Designing a minibinder against heat-shock protein Hsp20

The site on Hsp20, a heat-shock protein from Actinomycetes, posed a problem of mixed chemistry. Its strands and loops carried hydrophobic side chains among charged ones, and covering the first kind risked stripping water from the second.

Target sequence, possibly a single domain: MALMRYDPFRELDRLAEQALAGTRTAHTLPMEAFRRGDQFIVALDVPGMKSDDIDVTVEHNVIEITARRRPLRQDGDELIVDERPQGEFRRQLFLGDNLDPNRLSATCDSGVLTLTVPVSEASKPRKVQIGAAEQSQQAIHAPSAPQTVDA

Starting 65-residue minibinder: MIRYRIVEERETDDWLYLRIRFYDDDEDDPEEEQLELDAFGEGADAREKLERFAERVLRFLERRQ

Backbone model:
């Protein structure tokens, strides 16, 4: 049994096939991104789409959003104005190492897809405690026996 | 030959955003689909990390040709 091969470029296979396909067309999704405390938040416009129309996948540090919108018109309808983009929508995001995409959550409400990605615990500042036994020194008023400080 | 270009960039005190477009330098049709990535990084070395990522994507795409 071989161990699973770690390939940091696995998510790139889809990107490469899209580039090699050449003329495949996909619309983009308007986006805003911001940090709120220890979370990274991305909001994408997905008007006219339900959660079943949207796929969000995460591989390593790449998030891929794909979505589809079909026209409401049917064969036989007389098309007069055609300004709604239809078909496939795609956006791909690479996140740096300070974010934890394995804890990504996604919600879709009112035509907005919201992705929330926590900041990695390893990237957060931590306070290093200094080991010292100075409690004997200034236990404010307790009549305590002297205690040795390791030194 | 595959190349990349940074087509949009935004930097705050803590964050770097790059939109990276990969394209085939030999392609004559400007309407051909191009690969774009939105890349986000935090910290003092964010630009170096994101550009290293773009170079790895470049090498991967070239091996597929």
């Amino acid at each position: 049994m071989a161990l699973m091969r770690y390939d940091p470029f696995r998510e790139l296979d889809r990107l490469a096939e899209q580039a090699l396909a050449g003329t495949r067309t996909a619309h983009t999704l308007p986006m805003e991104a911001f940090r709120r405390g220890d979370q990274f938040i991305v909001a994408l416009d997905v008007p006219g789409m339900k959660s079943d129309d949207i796929d969000v996948t995460v591989e390593h540090n790449v998030i891929e959003i794909t979505a589809r919108r079909r026209p409401l018109r049917q064969d036989g309808d007389e098309l007069i104005v055609d300004e709604r983009p239809q078909g496939e929508f795609r956006r791909q995001l690479f996140l740096g190492d300070n974010l934890d995409p394995n804890r990504l959550s996604a919600t879709c409400d009112s035509g907005v897809l919201t992705l929330t990605v926590p900041v990695s615990e390893a990237s957060k500042p931590r306070k290093v405690q200094i080991g010292a036994a100075e409690q004997s020194q200034q236990a404010i008023h307790a009549p305590s026996a002297p205690q040795t400080v390791d030194a | 030959m595959i190349r990349y270009r940074i087509v949009e960039e935004r930097e705050t005190d803590d964050w770097l955003y790059l939109r990276i477009r990969f394209y085939d330098d030999d392609e004559d049709d400007p309407e051909e689909e191009q690969l774009e990535l939105d890349a986000f990084g935090e910290g003092a070395d964010a630009r170096e990390k994101l550009e290293r990522f773009a170079e790895r994507v470049l090498r991967f795409l070239e091996r597929r040709q």

All structures and effects on binding described here were computed by a structure prediction model, so they were presumably reasonable guesses, but not measurements.

At the start, the binder's third strand paired with the target backbone at Q92, F94 and G96, while its second strand and its helix supplied further contacts. In each round a script made substitutions in the parent, meaning the best design so far, and the variant was compared with that parent. Substituted positions always refer to the binder.

Round 1. The substitutions were W to S at position 15 and L to K at position 50. The tryptophan, on the second strand, had rested against target R35, F40 and L99, and the helix leucine against target F94. The pair was expected to reduce affinity greatly. No reliable binding arrangement emerged, perhaps because hydrophobic cover was removed in two places at once.

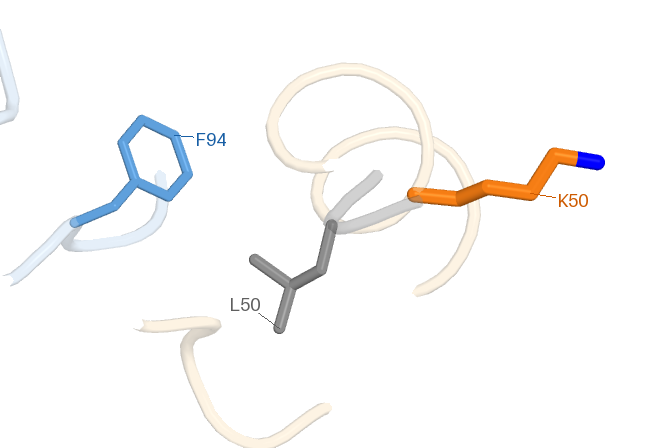
L to K at position 50 beside target F94, with the old side chain gray, the new one orange and the target blue. These views use one predicted model apiece and draw its polar contacts as dashes; some don't hold up in repeat predictions, and the text doesn't count them.

Round 2. Y to F at position 17 came with A to V at position 39. The tyrosine had grazed target M31 and R91, while the alanine, on the third strand, sat against target F94. The calculation disfavored the variant and could not place it with confidence. Valine may have crowded the paired strands, or the tyrosine hydroxyl may have mattered.

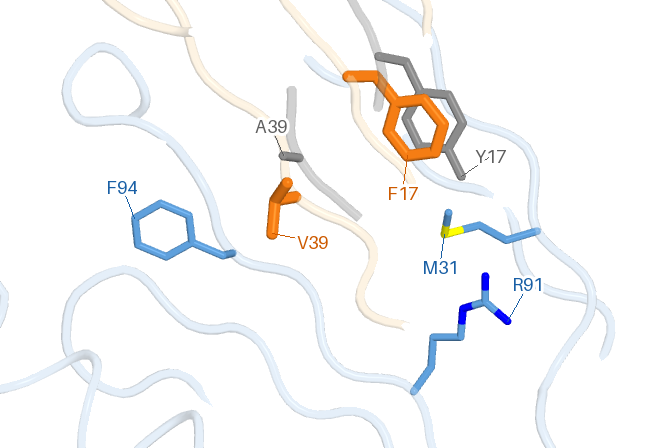
A to V at position 39 and Y to F at position 17, with target M31, R91 and F94.

Round 3. Two aromatics grew, F to W at position 40 and F to Y at position 60. Binder F40 had nestled among target M31, A33, F40, L93 and L95, and F60 on the helix had met target F9, L12, D13 and A16. These changes were expected to hurt. The pose became uncertain, plausibly because a larger or more polar ring fitted one of these surfaces poorly.

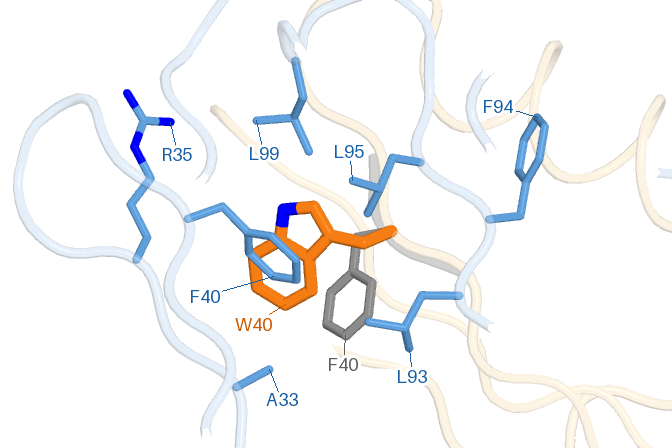
F to W at position 40, with target residues including A33, F40, L93 and L95.

Round 4. The helix received V to L at position 57 and R to K at position 64. The valine had touched target L12, and the arginine had formed salt bridges with target D13 and E17 while leaning on A16. Predicted affinity was essentially unchanged, and the parent stayed. Leucine still met target L12, but lysine only brushed D13, A16 and L20, suggesting that those salt bridges contributed little.

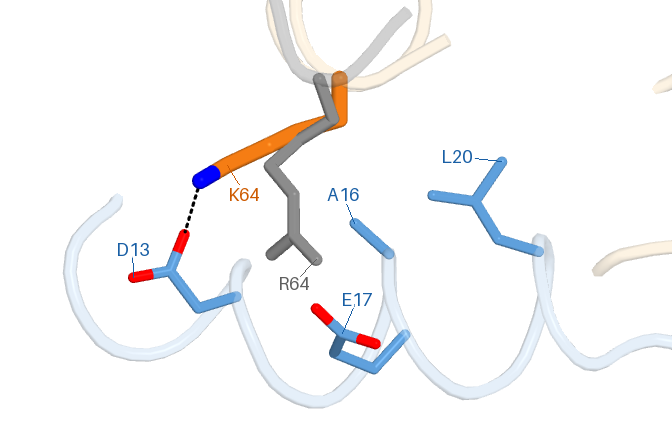
R to K at position 64, near target D13, A16, E17 and L20.

Round 5. F to Y at position 53 was paired with R to Y at position 56, both on the helix. The phenylalanine had contacted target L12 and F94, and the arginine target F9. The calculation had no real preference, so neither was kept. In a shifted pose, Y53 retained target F94 and Y56 had no lasting partner, hinting that the lost contacts were dispensable.

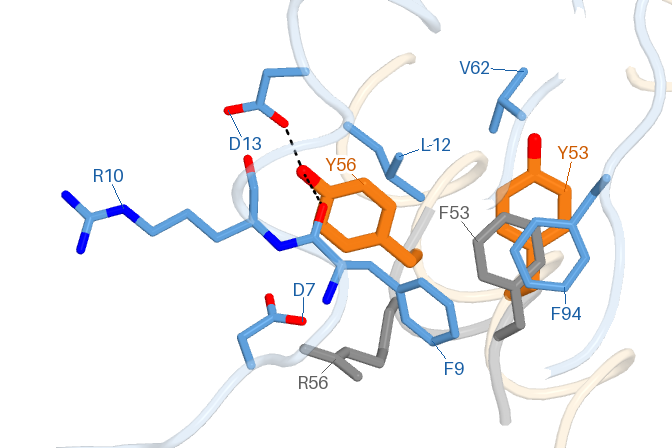
F to Y at position 53 and R to Y at position 56, with target residues including F9, L12 and F94.

Round 6. This variant carried E to Q at position 32, a loop site without a consistent target contact, and R to N at position 64, where arginine had bridged to target D13 and E17. It was expected to reduce affinity, and no dependable pose was found. Lost salt bridges were a weak explanation, since round 4 had also given them up, so the cause remained unclear.

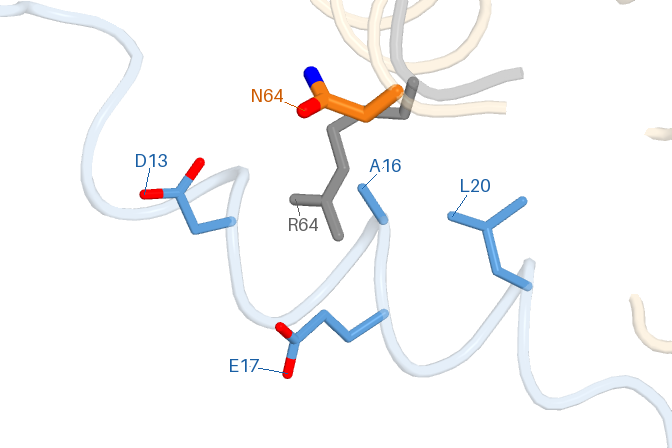
R to N at position 64, with target D13, A16, E17 and L20.

Round 7. E to V at position 33 accompanied L to D at position 35. The loop glutamate had lain against target R24 and hydrogen-bonded to its backbone, and the third-strand leucine had touched target L15. Favored by the calculation, this variant became the parent. The binder shifted: D35 formed a salt bridge with target R90, V33 skimmed target T23 and R24, L37 gained target F94, and R56 left target F9. The new charge pair was a plausible cause, though its effect was not isolated.

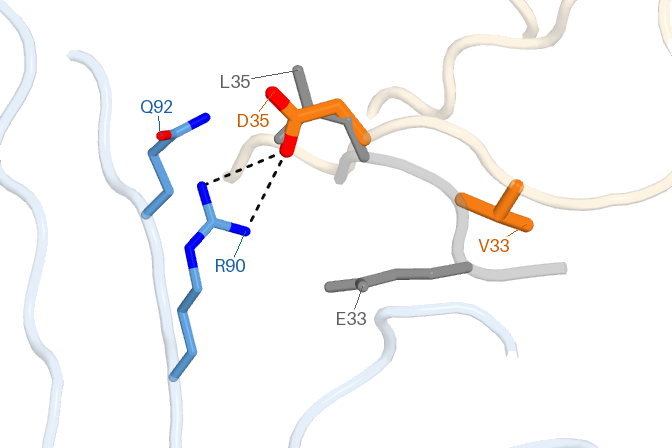
E to V at position 33 and L to D at position 35, with target R90 and Q92.

Round 8. Next came D to I at position 35 and F to H at position 40. The aspartate had paired with target R90, and the phenylalanine had covered target M31, A33, F40 and L95. The combination was expected to hurt badly. The binder could not be placed reliably, probably because it had lost a charge pair while offering a polar ring to a hydrophobic patch.

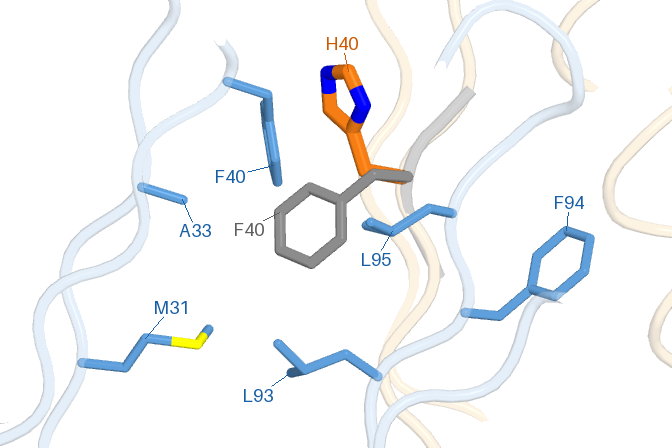
F to H at position 40, with target residues including M31, A33, F40 and L95.

Round 9. The third strand took D to T at position 38 and E to Q at position 42. D38 had touched target M31 and L93 and formed a salt bridge with R91; E42 had bridged to target R35 and hydrogen-bonded to N98. The calculation strongly disfavored the result and gave no trustworthy pose. Neutralizing both acids presumably left two target arginines without countercharges.

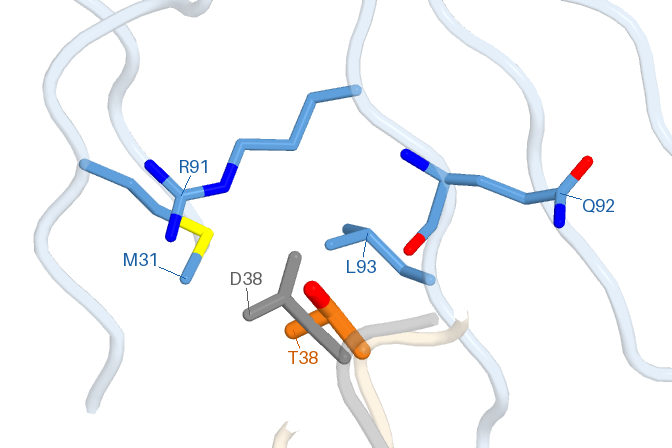
D to T at position 38, beside target M31, R91, Q92 and L93.

Round 10. E to L at position 27 altered a loop residue with no stable target contact, and F to K at position 53 replaced a ring that by then lay against target V62 and F94. The pair was expected to enhance affinity and was carried forward. The pose moved, with L27 still unengaged and K53 resting on target F94. Lysine's methylene groups can cover a ring while its charge stays in water, but the contacts did not establish the source of the gain.

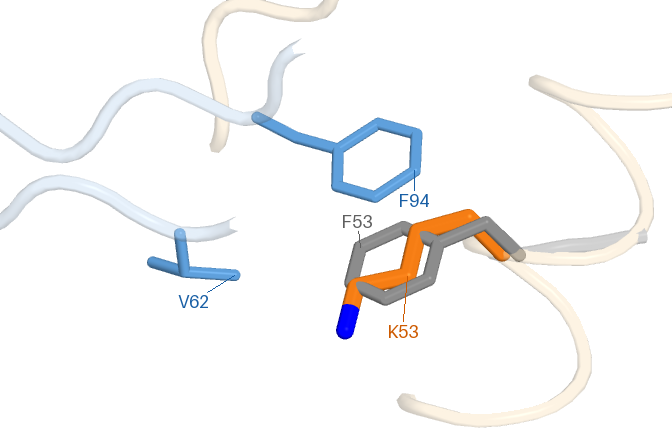
F to K at position 53, with target V62 and F94.

Round 11. The substitutions were V to I at position 7, on the first strand, and G to A at position 41, on the third. Neither old residue had touched the target consistently. Together they were expected to help, and both entered the parent. The pose shifted, yet neither new residue found a partner. Better internal packing or a stiffer strand might have been responsible, as the contacts offered no explanation.

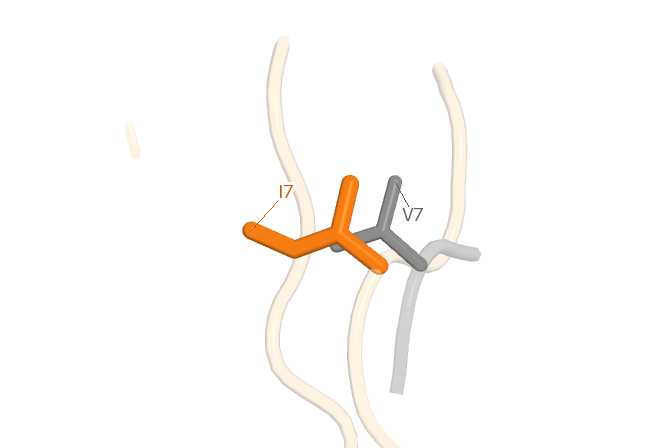
V to I at position 7, with no target residue near enough to be drawn.

Round 12. Q to M at position 34, which had lacked a regular target contact, came with D to P at position 38. Besides pairing with target R91, D38 had made backbone hydrogen bonds with target Q92 and F94. A large reduction in affinity was expected, and no convincing complex emerged. Proline lacks both the charge and the backbone amide hydrogen, so it likely disrupted the strand pairing as well as the salt bridge.

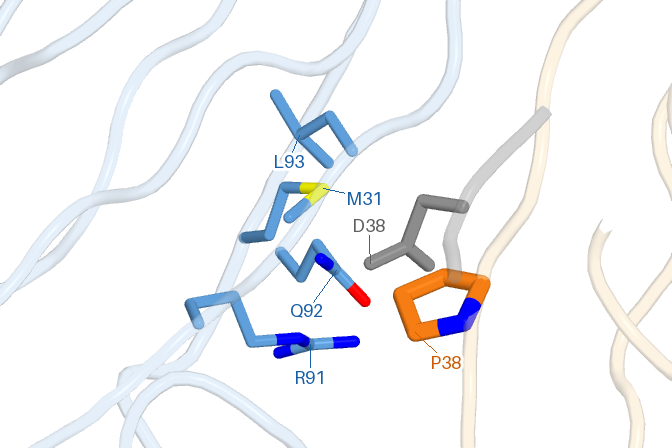
D to P at position 38, with target M31, R91, Q92 and L93.

Round 13. L to R at position 37 was combined with F to V at position 40. The leucine had lain across target Q92 and F94, and the phenylalanine against target M31, A33, F40 and L95. This variant was heavily disfavored by the calculation, and its placement was uncertain. Valine was probably too small for the patch, and arginine may have been unwelcome near an already positive target strand.

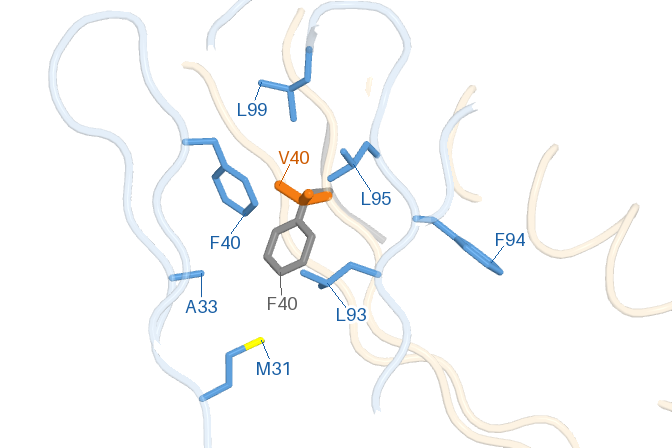
F to V at position 40, with target residues including M31, A33, F40 and L95.

Round 14. D to G at position 35 and A to G at position 39 both fell on the third strand. The aspartate had engaged target R90 and Q92, and the alanine target F94. The changes were expected to hurt severely. In the altered pose, G35 only grazed target L20 and T23, and G39 scarcely reached F94. Binder E36 lost its backbone hydrogen bond to target Q92, although binder F40 gained target L93. The glycines likely loosened the strand besides removing contacts.

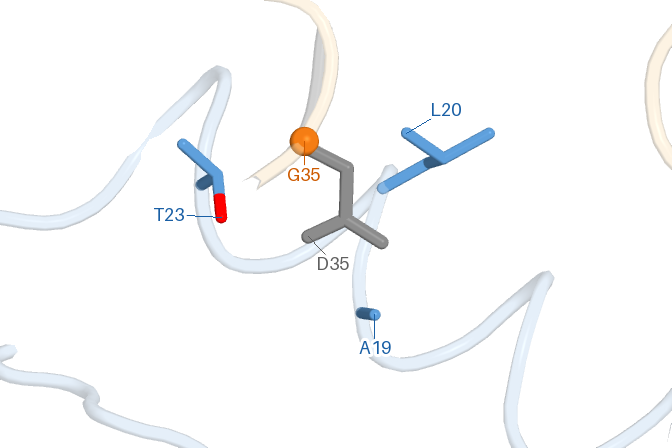
D to G at position 35, with target A19, L20 and T23.

Round 15. Neighboring helix residues changed, K to I at position 49 and L to I at position 50. The lysine had made no persistent contact, whereas the leucine had touched target F94. The calculation favored the variant, making it the parent. As the binder shifted, I49 settled onto target F94 and I50 kept only a glancing contact. Position 49 may have offered a better angle for covering that ring.

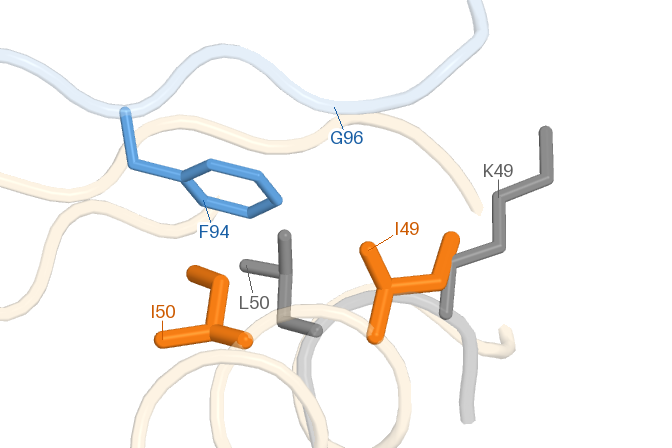
K to I at position 49 and L to I at position 50, with target F94 and G96.

Round 16. D to L at position 38 was tried with K to Y at position 53. The aspartate had contacted target M31 and L93 and bridged to R91, while the lysine lay on target F94. Affinity was expected to be sharply reduced. Leucine preserved the packing and backbone bonds but not the salt bridge, and tyrosine still met target F94. In the shifted pose, binder E36 paired with target R91 and lost its backbone bond to Q92. The charge at position 38 may have mattered, though tyrosine could have shared the blame.

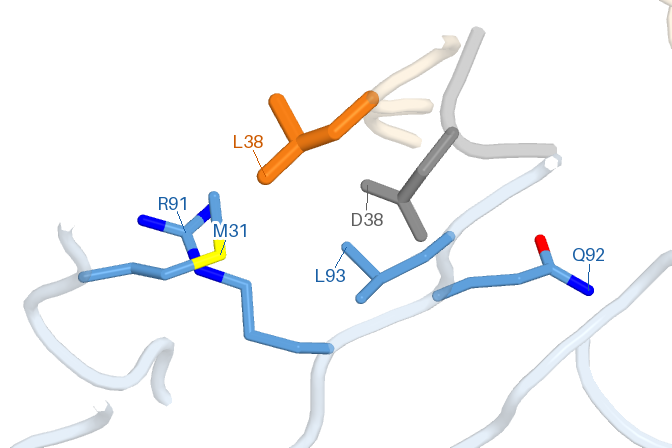
D to L at position 38, beside target M31, R91, Q92 and L93.

Round 17. L to K at position 37 joined K to Y at position 53. Both old residues had touched target F94, and the leucine also Q92. The calculation disfavored this pair by a wide margin. Y53 stayed on target F94, but K37 left it and hydrogen-bonded to Q92. The binder moved, breaking the bonds from D35 to target R90 and Q92 and from E36 to Q92. Repulsion between K37 and target R90 was one possible cause; the tyrosine shared with round 16 was another.

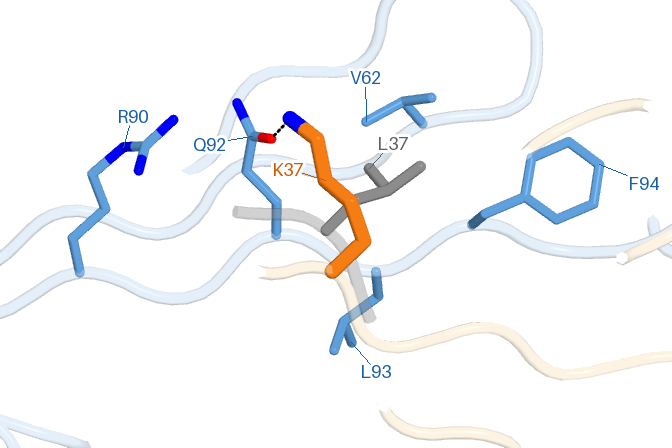
L to K at position 37, with target residues including R90, Q92 and F94.

Round 18. W to L at position 15 replaced the ring lying against target R35, F40 and L99, and D to W at position 29 changed an unengaged loop residue. The pair was expected neither to help nor to hurt, so the parent stood. L15 only brushed target F40, and W29 target A19. With the pose shifted, binder D38 and F40 lost packing against target R91 and M31, respectively. W15 thus seemed replaceable, unless the new tryptophan compensated.

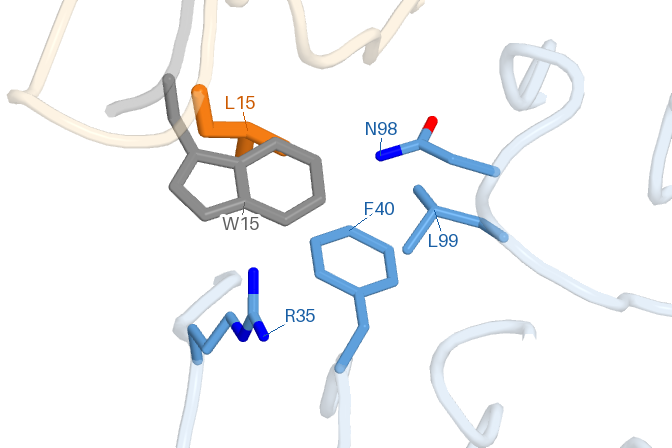
W to L at position 15, with target R35, F40, N98 and L99.

The best design was the parent from round 15, which carried the substitutions of rounds 7, 10, 11 and 15. It was strongly favored by the calculation over the start, and its interface was predicted with confidence.

Final sequence: MIRYRIIEERETDDWLYLRIRFYDDDLDDPEEVQDELDAFAEGADAREIIERKAERVLRFLERRQ

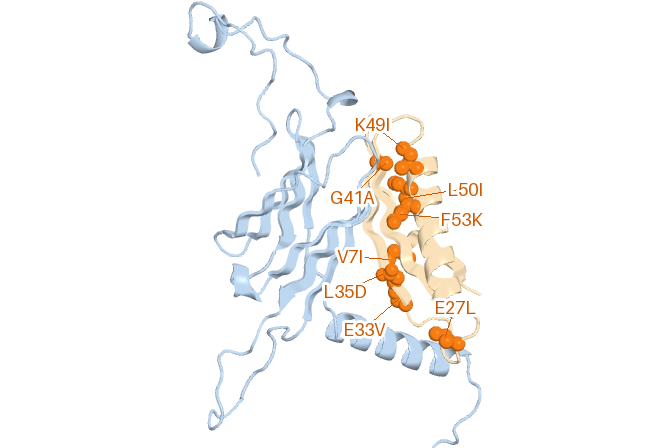
The whole final complex, with the target pale blue, the binder pale orange and side chains that differ from the start as orange spheres.

Overall, the predictions favored a binder strand paired with the target backbone at Q92, F94 and G96, chiefly through positions 38 and 40. Acids at binder positions 35, 38 and 42 met target R90, R91 and R35, respectively. Phenylalanine at position 40 covered target M31, A33, F40 and L95, with binder W15 and Y17 adding contacts around that patch. Target F94 was surrounded by aliphatic groups from binder L37, the small A39, I49 and the stem of K53.

Because substitutions came in pairs, each preference remained an inference. The predictions argued against removing those acids, putting proline or glycine at the strand's contact positions, placing a positive charge at 37 or 50, enlarging 39, trading lysine for tyrosine at 53, or using a larger, smaller or more polar residue at 40. They favored an intact pairing strand, an acid for each of the three arginines, and closely fitted hydrophobic side chains between them.